# Side-chain swaps in a nanobody against a dinitrogenase iron-molybdenum cofactor protein

A small alanine on a target helix lies beneath two of the nanobody's loops, CDR1 and CDR2. It belongs to a dinitrogenase iron-molybdenum cofactor protein from Methanomicrobiales. Nobody has measured binding here: every structure and outcome comes from a structure prediction model.

Target sequence: MMVCVTSKGPGPDDLAEERFGRSPYFLFRDTEGGEWSSVANEFADAAGGVGPRAAQVLIDRGARVLITGNVGGNALAVIQAAGIEIYMYRESGTAGDAFQKFTAGQLKKFA

Starting nanobody: DVQLVESGGGLVQAGGSLRLSCAASGFTFGDYLMYWGRQAPGKGREWVSGINEGGSATAYASSVKGRFTISRDNAKNTLYLQMNNLKPEDTALYYCAKRSPKRVGRDYWGQGTQVTVSS

Backbone model:
Amino acid sequence: MMVCVTSKGPGPDDLAEERFGRSPYFLFRDTEGGEWSSVANEFADAAGGVGPRAAQVLIDRGARVLITGNVGGNALAVIQAAGIEIYMYRESGTAGDAFQKFTAGQLKKFA
Amino acid sequence: DVQLVESGGGLVQAGGSLRLSCAASGFTFGDYLMYWGRQAPGKGREWVSGINEGGSATAYASSVKGRFTISRDNAKNTLYLQMNNLKPEDTALYYCAKRSPKRVGRDYWGQGTQVTVSS
């Protein structure tokens, strides 16, 4: 399944980002294997509407899981309507560390 | 028995509109997230649009956003998809689906209704 991790940088060795809508990057990796890919968040600094726009990036990339620290109410509604599950990562670590914890079953589901 | 019965498909010219319906039975319709998917010949299934239990939140694939509108009538146990400005690439078997509440579960989907858009 395709997993998205919010990240401060474009690679899995960059630090995970707790913010969803204003995350600098969205990183994608399939749990079945393959390479990491990344999308820079063009709207991270926008005045508003960042959450729903970020949710659309996840939808367009076929994500079934989001790993992040926090999700605002407007973004949450869209993510849930898309059937995307949310797992919490609020620790110091890389995006790769967050992904590894998810695959190990070590992250708590937000909702 | 859970049943999802799609209707409203057909042949339409590019730029035209269709309204799909999905009649649901065998479960408490208003308790479930529902979605539309489609499958073009020789391609995998594509998620198209989803709607939460109460109908207050919707989501769309970018390929259909602004042209398609998902809705539900929980009193009539019916899911809808209004499709406007149809394009040949929208040609597919359209099916409605009930989202599994389990973390990794199987969705239930209907047999589908064919939509064919001619150029």

Numbering runs sequentially along each chain, with no antibody scheme. That alanine is target A81, contacted by binder L33 and A59. Binder A57 rests on target A77, while the framework meets target Q56, I59, D60 and A82. In CDR3, R99 lies near target R64, and R103 reaches target F102. Each candidate is made from the best design so far, called the baseline, and compared with it.

## Candidate 1: N52R and R103I

With N52R in CDR2 and R103I in CDR3, the nanobody is predicted to bind better. N52 only grazes target A81, whereas the longer R52 lies against Q80 and A81 and hydrogen-bonds to Q80. Binder I103 trades the contact with target F102 for M1, V65 and E85, a partly nonpolar patch that plausibly suits isoleucine. Either swap could supply the gain, and both enter the baseline.

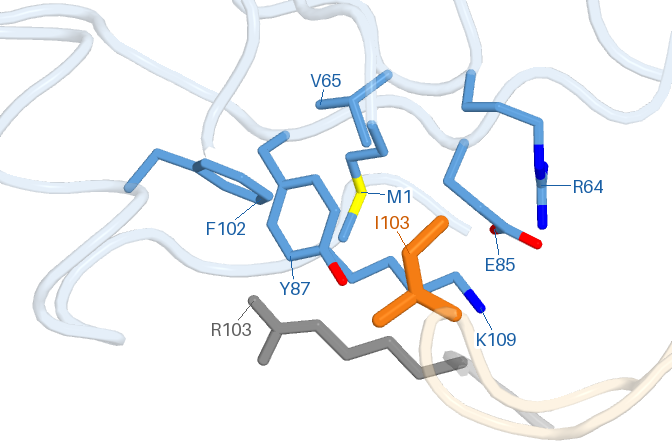
R103I, with the old side chain gray, the new one orange, and target residues including M1, V65, E85 and F102 blue. In every panel, a dashed line is a polar contact in that particular model; a bond that most other predictions lack is treated as absent in the text.

## Candidate 2: I51Y and T58S

The CDR2 pair I51Y and T58S underperforms in silico. Both positions only brush target A81, before and after, so the contacts do not explain the loss. The baseline keeps I51 and T58.

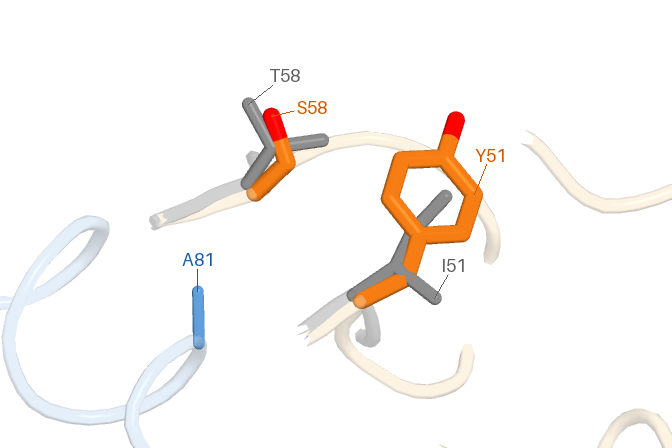
I51Y and T58S beside target A81.

## Candidate 3: A57Y and T58F

Combining A57Y and T58F makes binding far less likely, by the model. In the baseline, the methyl group of A57 sits on target A77, and T58 skims A81. The candidate cannot be placed reliably, so its contacts are unknown. Aromatic rings may need more room than CDR2 has beside the helix. Neither swap stays.

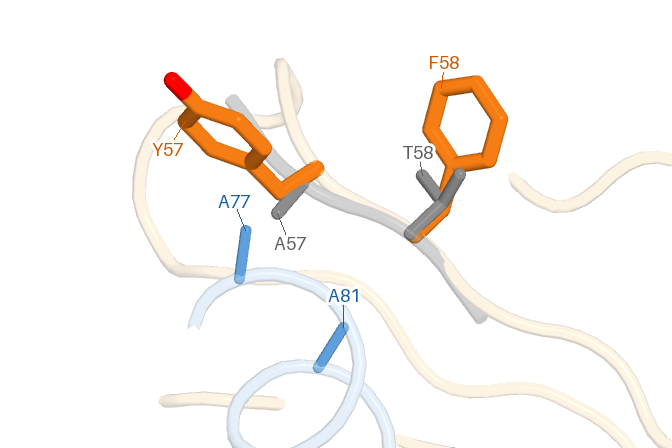
A57Y and T58F with target A77 and A81.

## Candidate 4: I51D and R52D

After I51D and R52D, the modelled interface deteriorates sharply, leaving no dependable pose. Aspartate is much shorter than the arginine that reaches target Q80. Binder I51 hardly meets the target, but this position usually faces a nanobody's core, where a charge would be costly. Both explanations are inferences, and the pair is dropped.

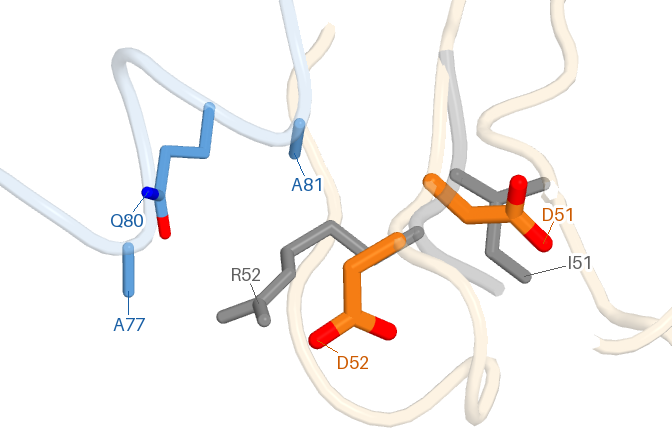
R52D and I51D near target A77, Q80 and A81.

## Candidate 5: I51W and R52D

Pairing I51W with R52D is predicted to bind far worse, and the docking is again uncertain. Losing R52's contacts with target Q80 and A81 is a suspect shared with the previous candidate, although a bulky tryptophan at binder position 51 could do its own damage. The baseline stands.

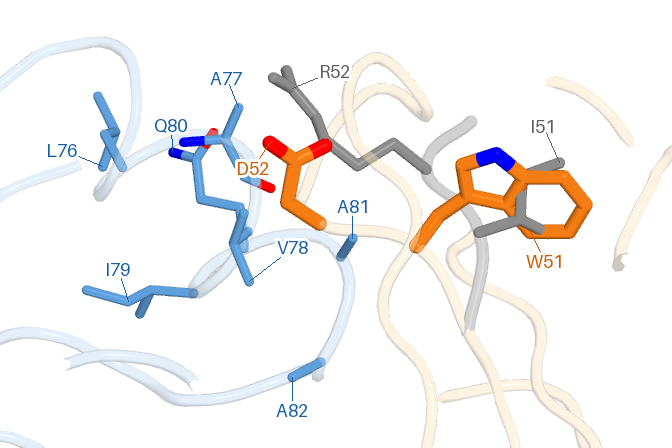
R52D and I51W laid onto the baseline pose, along target residues L76 to A82.

## Candidate 6: I51F and A59F

The candidate carrying I51F and A59F underperforms badly in silico. Binder A59 nestles against target A81 and A82, and alanines facing each other let backbones approach closely. A phenyl ring might force them apart, but there is no trustworthy pose to inspect, and I51F may contribute. Both are discarded.

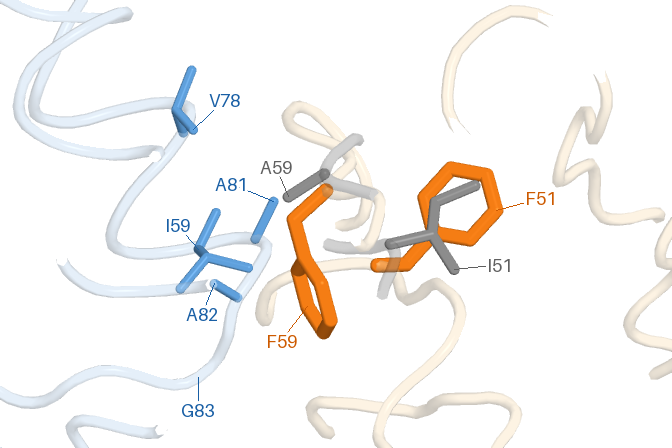
A59F and I51F overlaid on the baseline pose, near target I59, A81 and A82.

## Candidate 7: R52F and I103K

By the model, R52F with I103K is much less likely to bind. Its placement is unresolved, so only chemistry guides the reading. Phenylalanine's side chain cannot hydrogen-bond to target Q80, and lysine would bring a positive charge to nonpolar target M1 and V65, close to R64. The baseline retains R52 and I103.

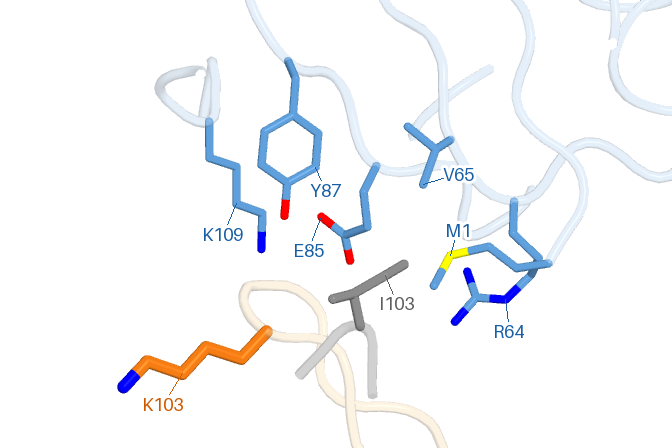
I103K laid onto the baseline pose, among target M1, R64, V65 and E85.

## Candidate 8: T58A and R99A

Predicted binding is far worse with T58A and R99A, and no convincing complex emerges. Removing binder R99 should relieve repulsion from target R64, but the two arginines also pack together in the baseline. That contact may outweigh the charge penalty, or trimming T58, at the fringe of target A81, may unsettle CDR2. Neither swap is kept.

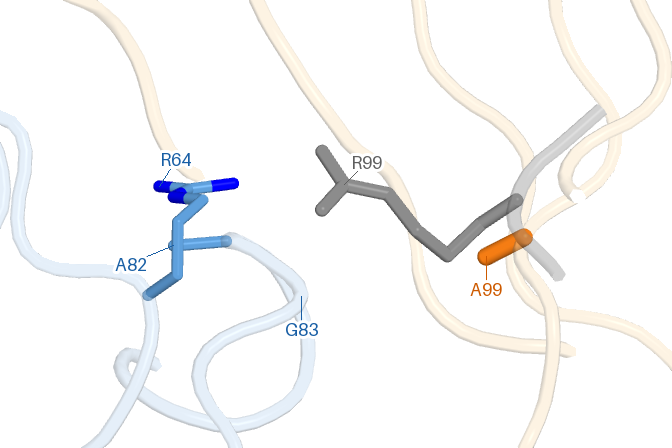
R99A with target R64, A82 and G83.

## Candidate 9: L33F and R52Y

Swapping in L33F and R52Y makes the modelled interface deteriorate severely. L33 in CDR1 and R52 in CDR2 both lean on target A81, so two rigid rings could crowd the same turn of helix. The model offers no firm arrangement to confirm this, and the baseline is unchanged.

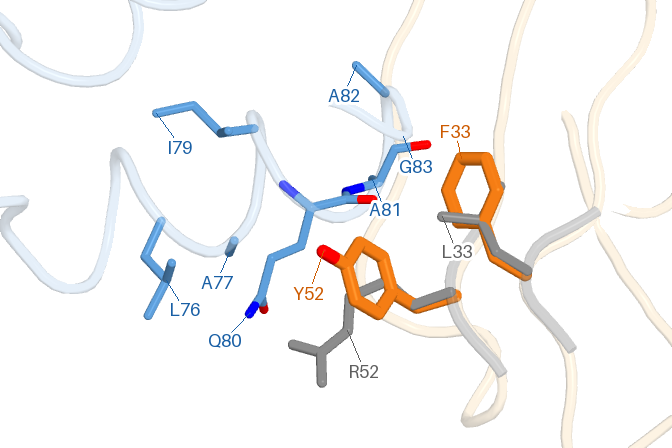
R52Y and L33F superimposed on the baseline pose, by target A77, Q80, A81 and G83.

## Candidate 10: L33W and R52Y

L33W together with R52Y is predicted to bind much worse. A still larger ring replaces the leucine beside target A81, and the pose is again unreliable. Crowding remains plausible, but this candidate and the previous one share R52Y, so position 33 cannot take the blame alone. The pair is set aside.

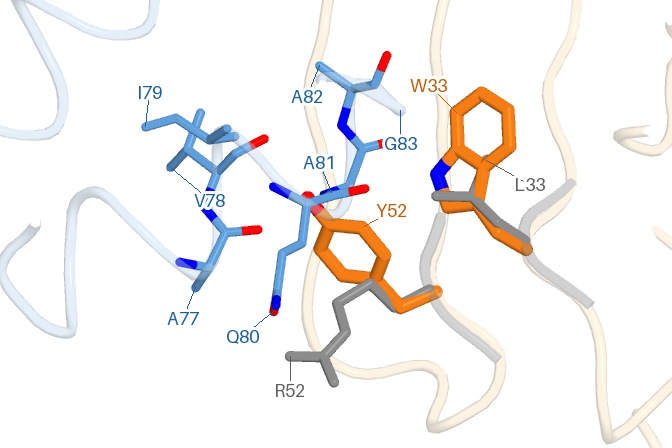
R52Y and L33W laid onto the baseline pose, along target residues A77 to G83.

## Candidate 11: I51D and A57I

With I51D and A57I, the design underperforms heavily in silico and has no well-defined placement. Branched isoleucine may not fit where binder A57 meets target A77, while aspartate may disturb the support that I51 probably gives CDR2. Neither is carried forward.

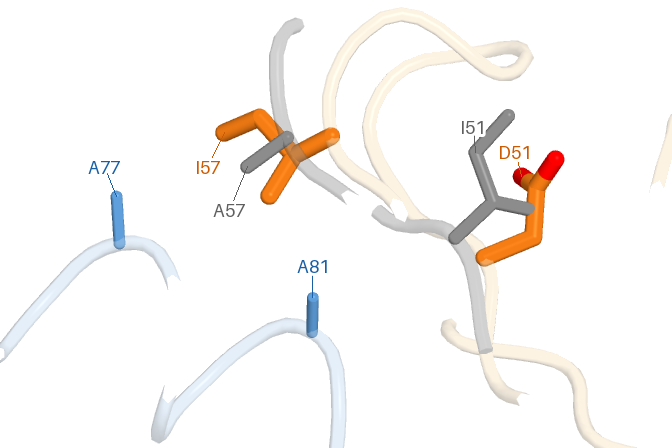
A57I and I51D beside target A77 and A81.

## Candidate 12: I51M and A59Y

I51M plus A59Y leaves the nanobody far less likely to bind, by the model. The new contacts cannot be read with confidence. Methionine is a fairly mild replacement for isoleucine, so suspicion falls on the ring facing target A81 and A82, as with A59F, though it is not tested alone. The baseline holds.

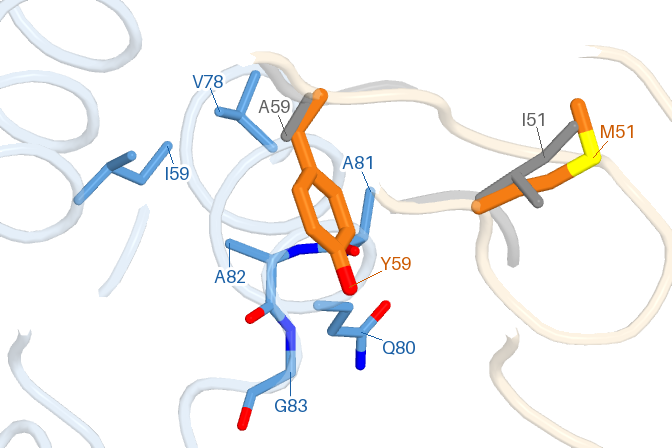
A59Y and I51M overlaid on the baseline pose, near target I59, V78, A81 and A82.

## Candidate 13: R52I and T58S

R52I with T58S performs about level with the baseline in silico. Binder I52 loses the hydrogen bond to target Q80 but still rests against Q80 and A81, and S58 stays as peripheral as T58. Packing at position 52 may therefore matter more than that bond. The tolerance of T58S here also points toward I51Y as the trouble in candidate 2. Without a gain, the swaps are not adopted.

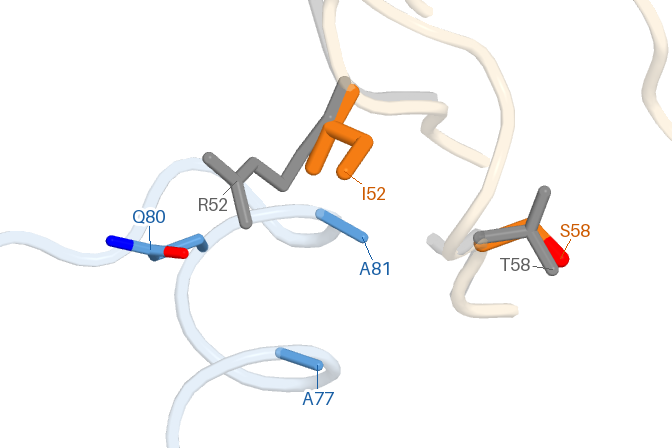
R52I and T58S with target A77, Q80 and A81.

## Candidate 14: P101N and V104W

The modelled interface improves with the CDR3 swaps P101N and V104W. Binder V104 has no lasting contact, whereas W104 spreads over target M1, T31 and F102, a largely hydrophobic surface suited to a broad ring. N101 gives up proline's faint touch on target E85 and K109, and binder I103 gains contact with target R64. Tryptophan is the likelier contributor, but removing proline may also let the loop adjust. Both join the baseline.

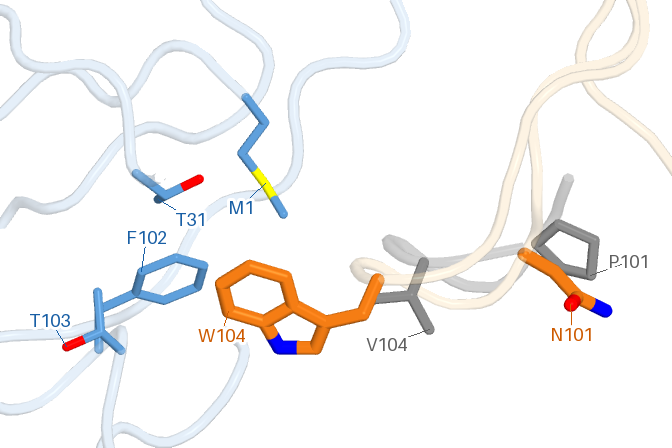
V104W and P101N with target M1, T31, F102 and T103.

## Candidate 15: L33F and I103Q

Introducing L33F and I103Q gives far worse predicted binding. Binder Q103 leaves target M1, R64, V65 and E85 and lies only against Y87. Binder F33 adds target A82 to leucine's contacts with A81 and G83, while R52 loses its hydrogen bond to target Q80.

Elsewhere, binder A57 reaches target A81, R99 bonds to the backbone of target G83, and W104 meets target T103. These additions apparently cannot make up for the losses, and both swaps are rejected.

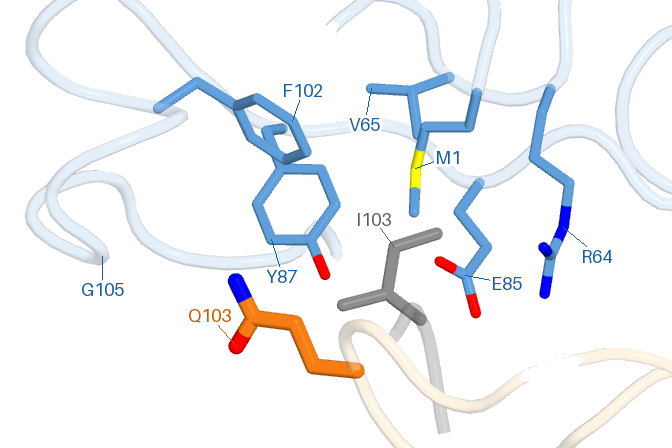
I103Q among target M1, R64, V65, E85 and Y87.

## Candidate 16: L33V and S56D

The combination of L33V and S56D outperforms the baseline in silico. Where leucine presses on target A81 and G83, the shorter valine only skims them and Q80. Binder I51 gains a backbone-to-backbone hydrogen bond with target A81, and R52 now also lies on target A77. Less bulk in CDR1 may let CDR2 settle closer. Binder position 56 makes no stable contact as serine or aspartate, though its charge or effect on the loop could matter. Both swaps are kept.

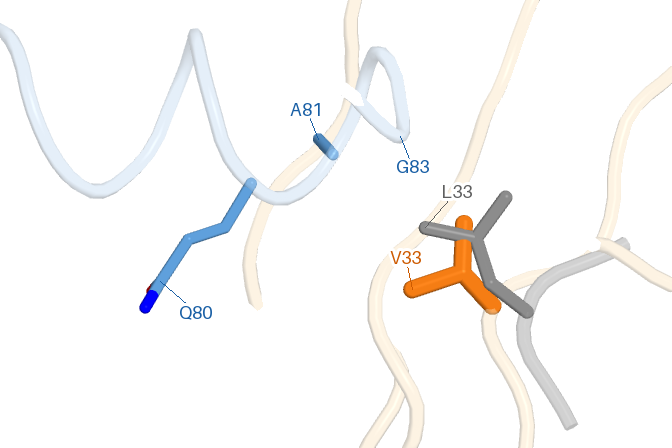
L33V beside target Q80, A81 and G83.

## Candidate 17: N101S and I103N

N101S and I103N make the design much less likely to bind, by the model. Binder position 101 grazes target K109 either way. N103 hydrogen-bonds to target Y87 and stays against it, but abandons M1, R64, V65 and E85. The backbone hydrogen bond from binder S100 to target R64 also disappears. As with glutamine, a polar amide seems a poor substitute for isoleucine, although neither is tested alone. The baseline remains.

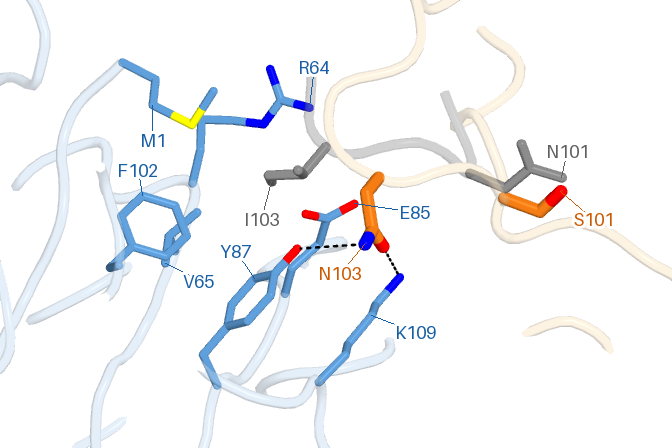
I103N and N101S with target M1, R64, V65, E85, Y87 and K109.

## The resulting design

Candidate 16 is the best overall. It carries L33V, N52R, S56D, P101N, R103I and V104W, has a confidently modelled interface, and is predicted to bind far better than the starting nanobody.

Final sequence: DVQLVESGGGLVQAGGSLRLSCAASGFTFGDYVMYWGRQAPGKGREWVSGIREGGDATAYASSVKGRFTISRDNAKNTLYLQMNNLKPEDTALYYCAKRSNKIWGRDYWGQGTQVTVSS

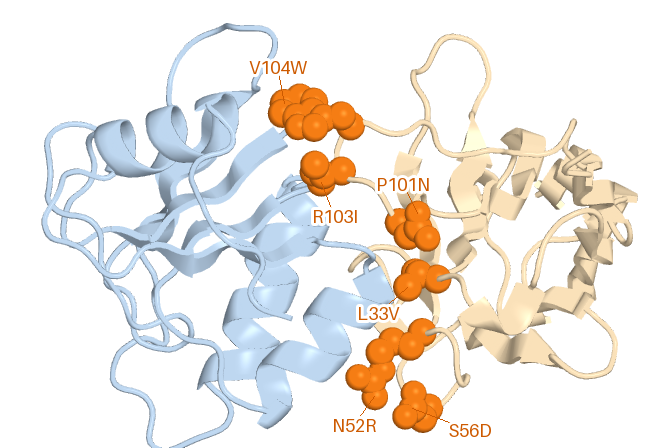
The whole final complex, with the target pale blue, the binder pale orange, and side chains that differ from the start as orange spheres.

## What this target wants from a binder

Along target A77 to A82, the predictions favor a close fit: alanines at binder positions 57 and 59, a modest valine at 33, and I51 retained, its backbone bonded to target A81. Position 52 suits a side chain that lies along target Q80 and A81, as both arginine and isoleucine do. The framework, never varied, contributes W47 against target I59 and A82, with hydrogen bonds from Y60, S62 and K65 to target Q56 and from S62 to target D60.

In CDR3, the predictions favor hydrophobic side chains: isoleucine at 103 against target M1, R64, V65, E85 and Y87, and tryptophan at 104 over target M1, T31 and F102. They also favor keeping R99, which in the final model rests on target R64 despite the like charge and bonds to the backbone of A82 and G83.

The model disfavors candidates with aromatic rings at binder positions 33, 51, 52 or 57 to 59, aspartate at 51 or 52, or a polar or charged residue at 103. Because every swap comes paired with another, these preferences are inferred from patterns across candidates.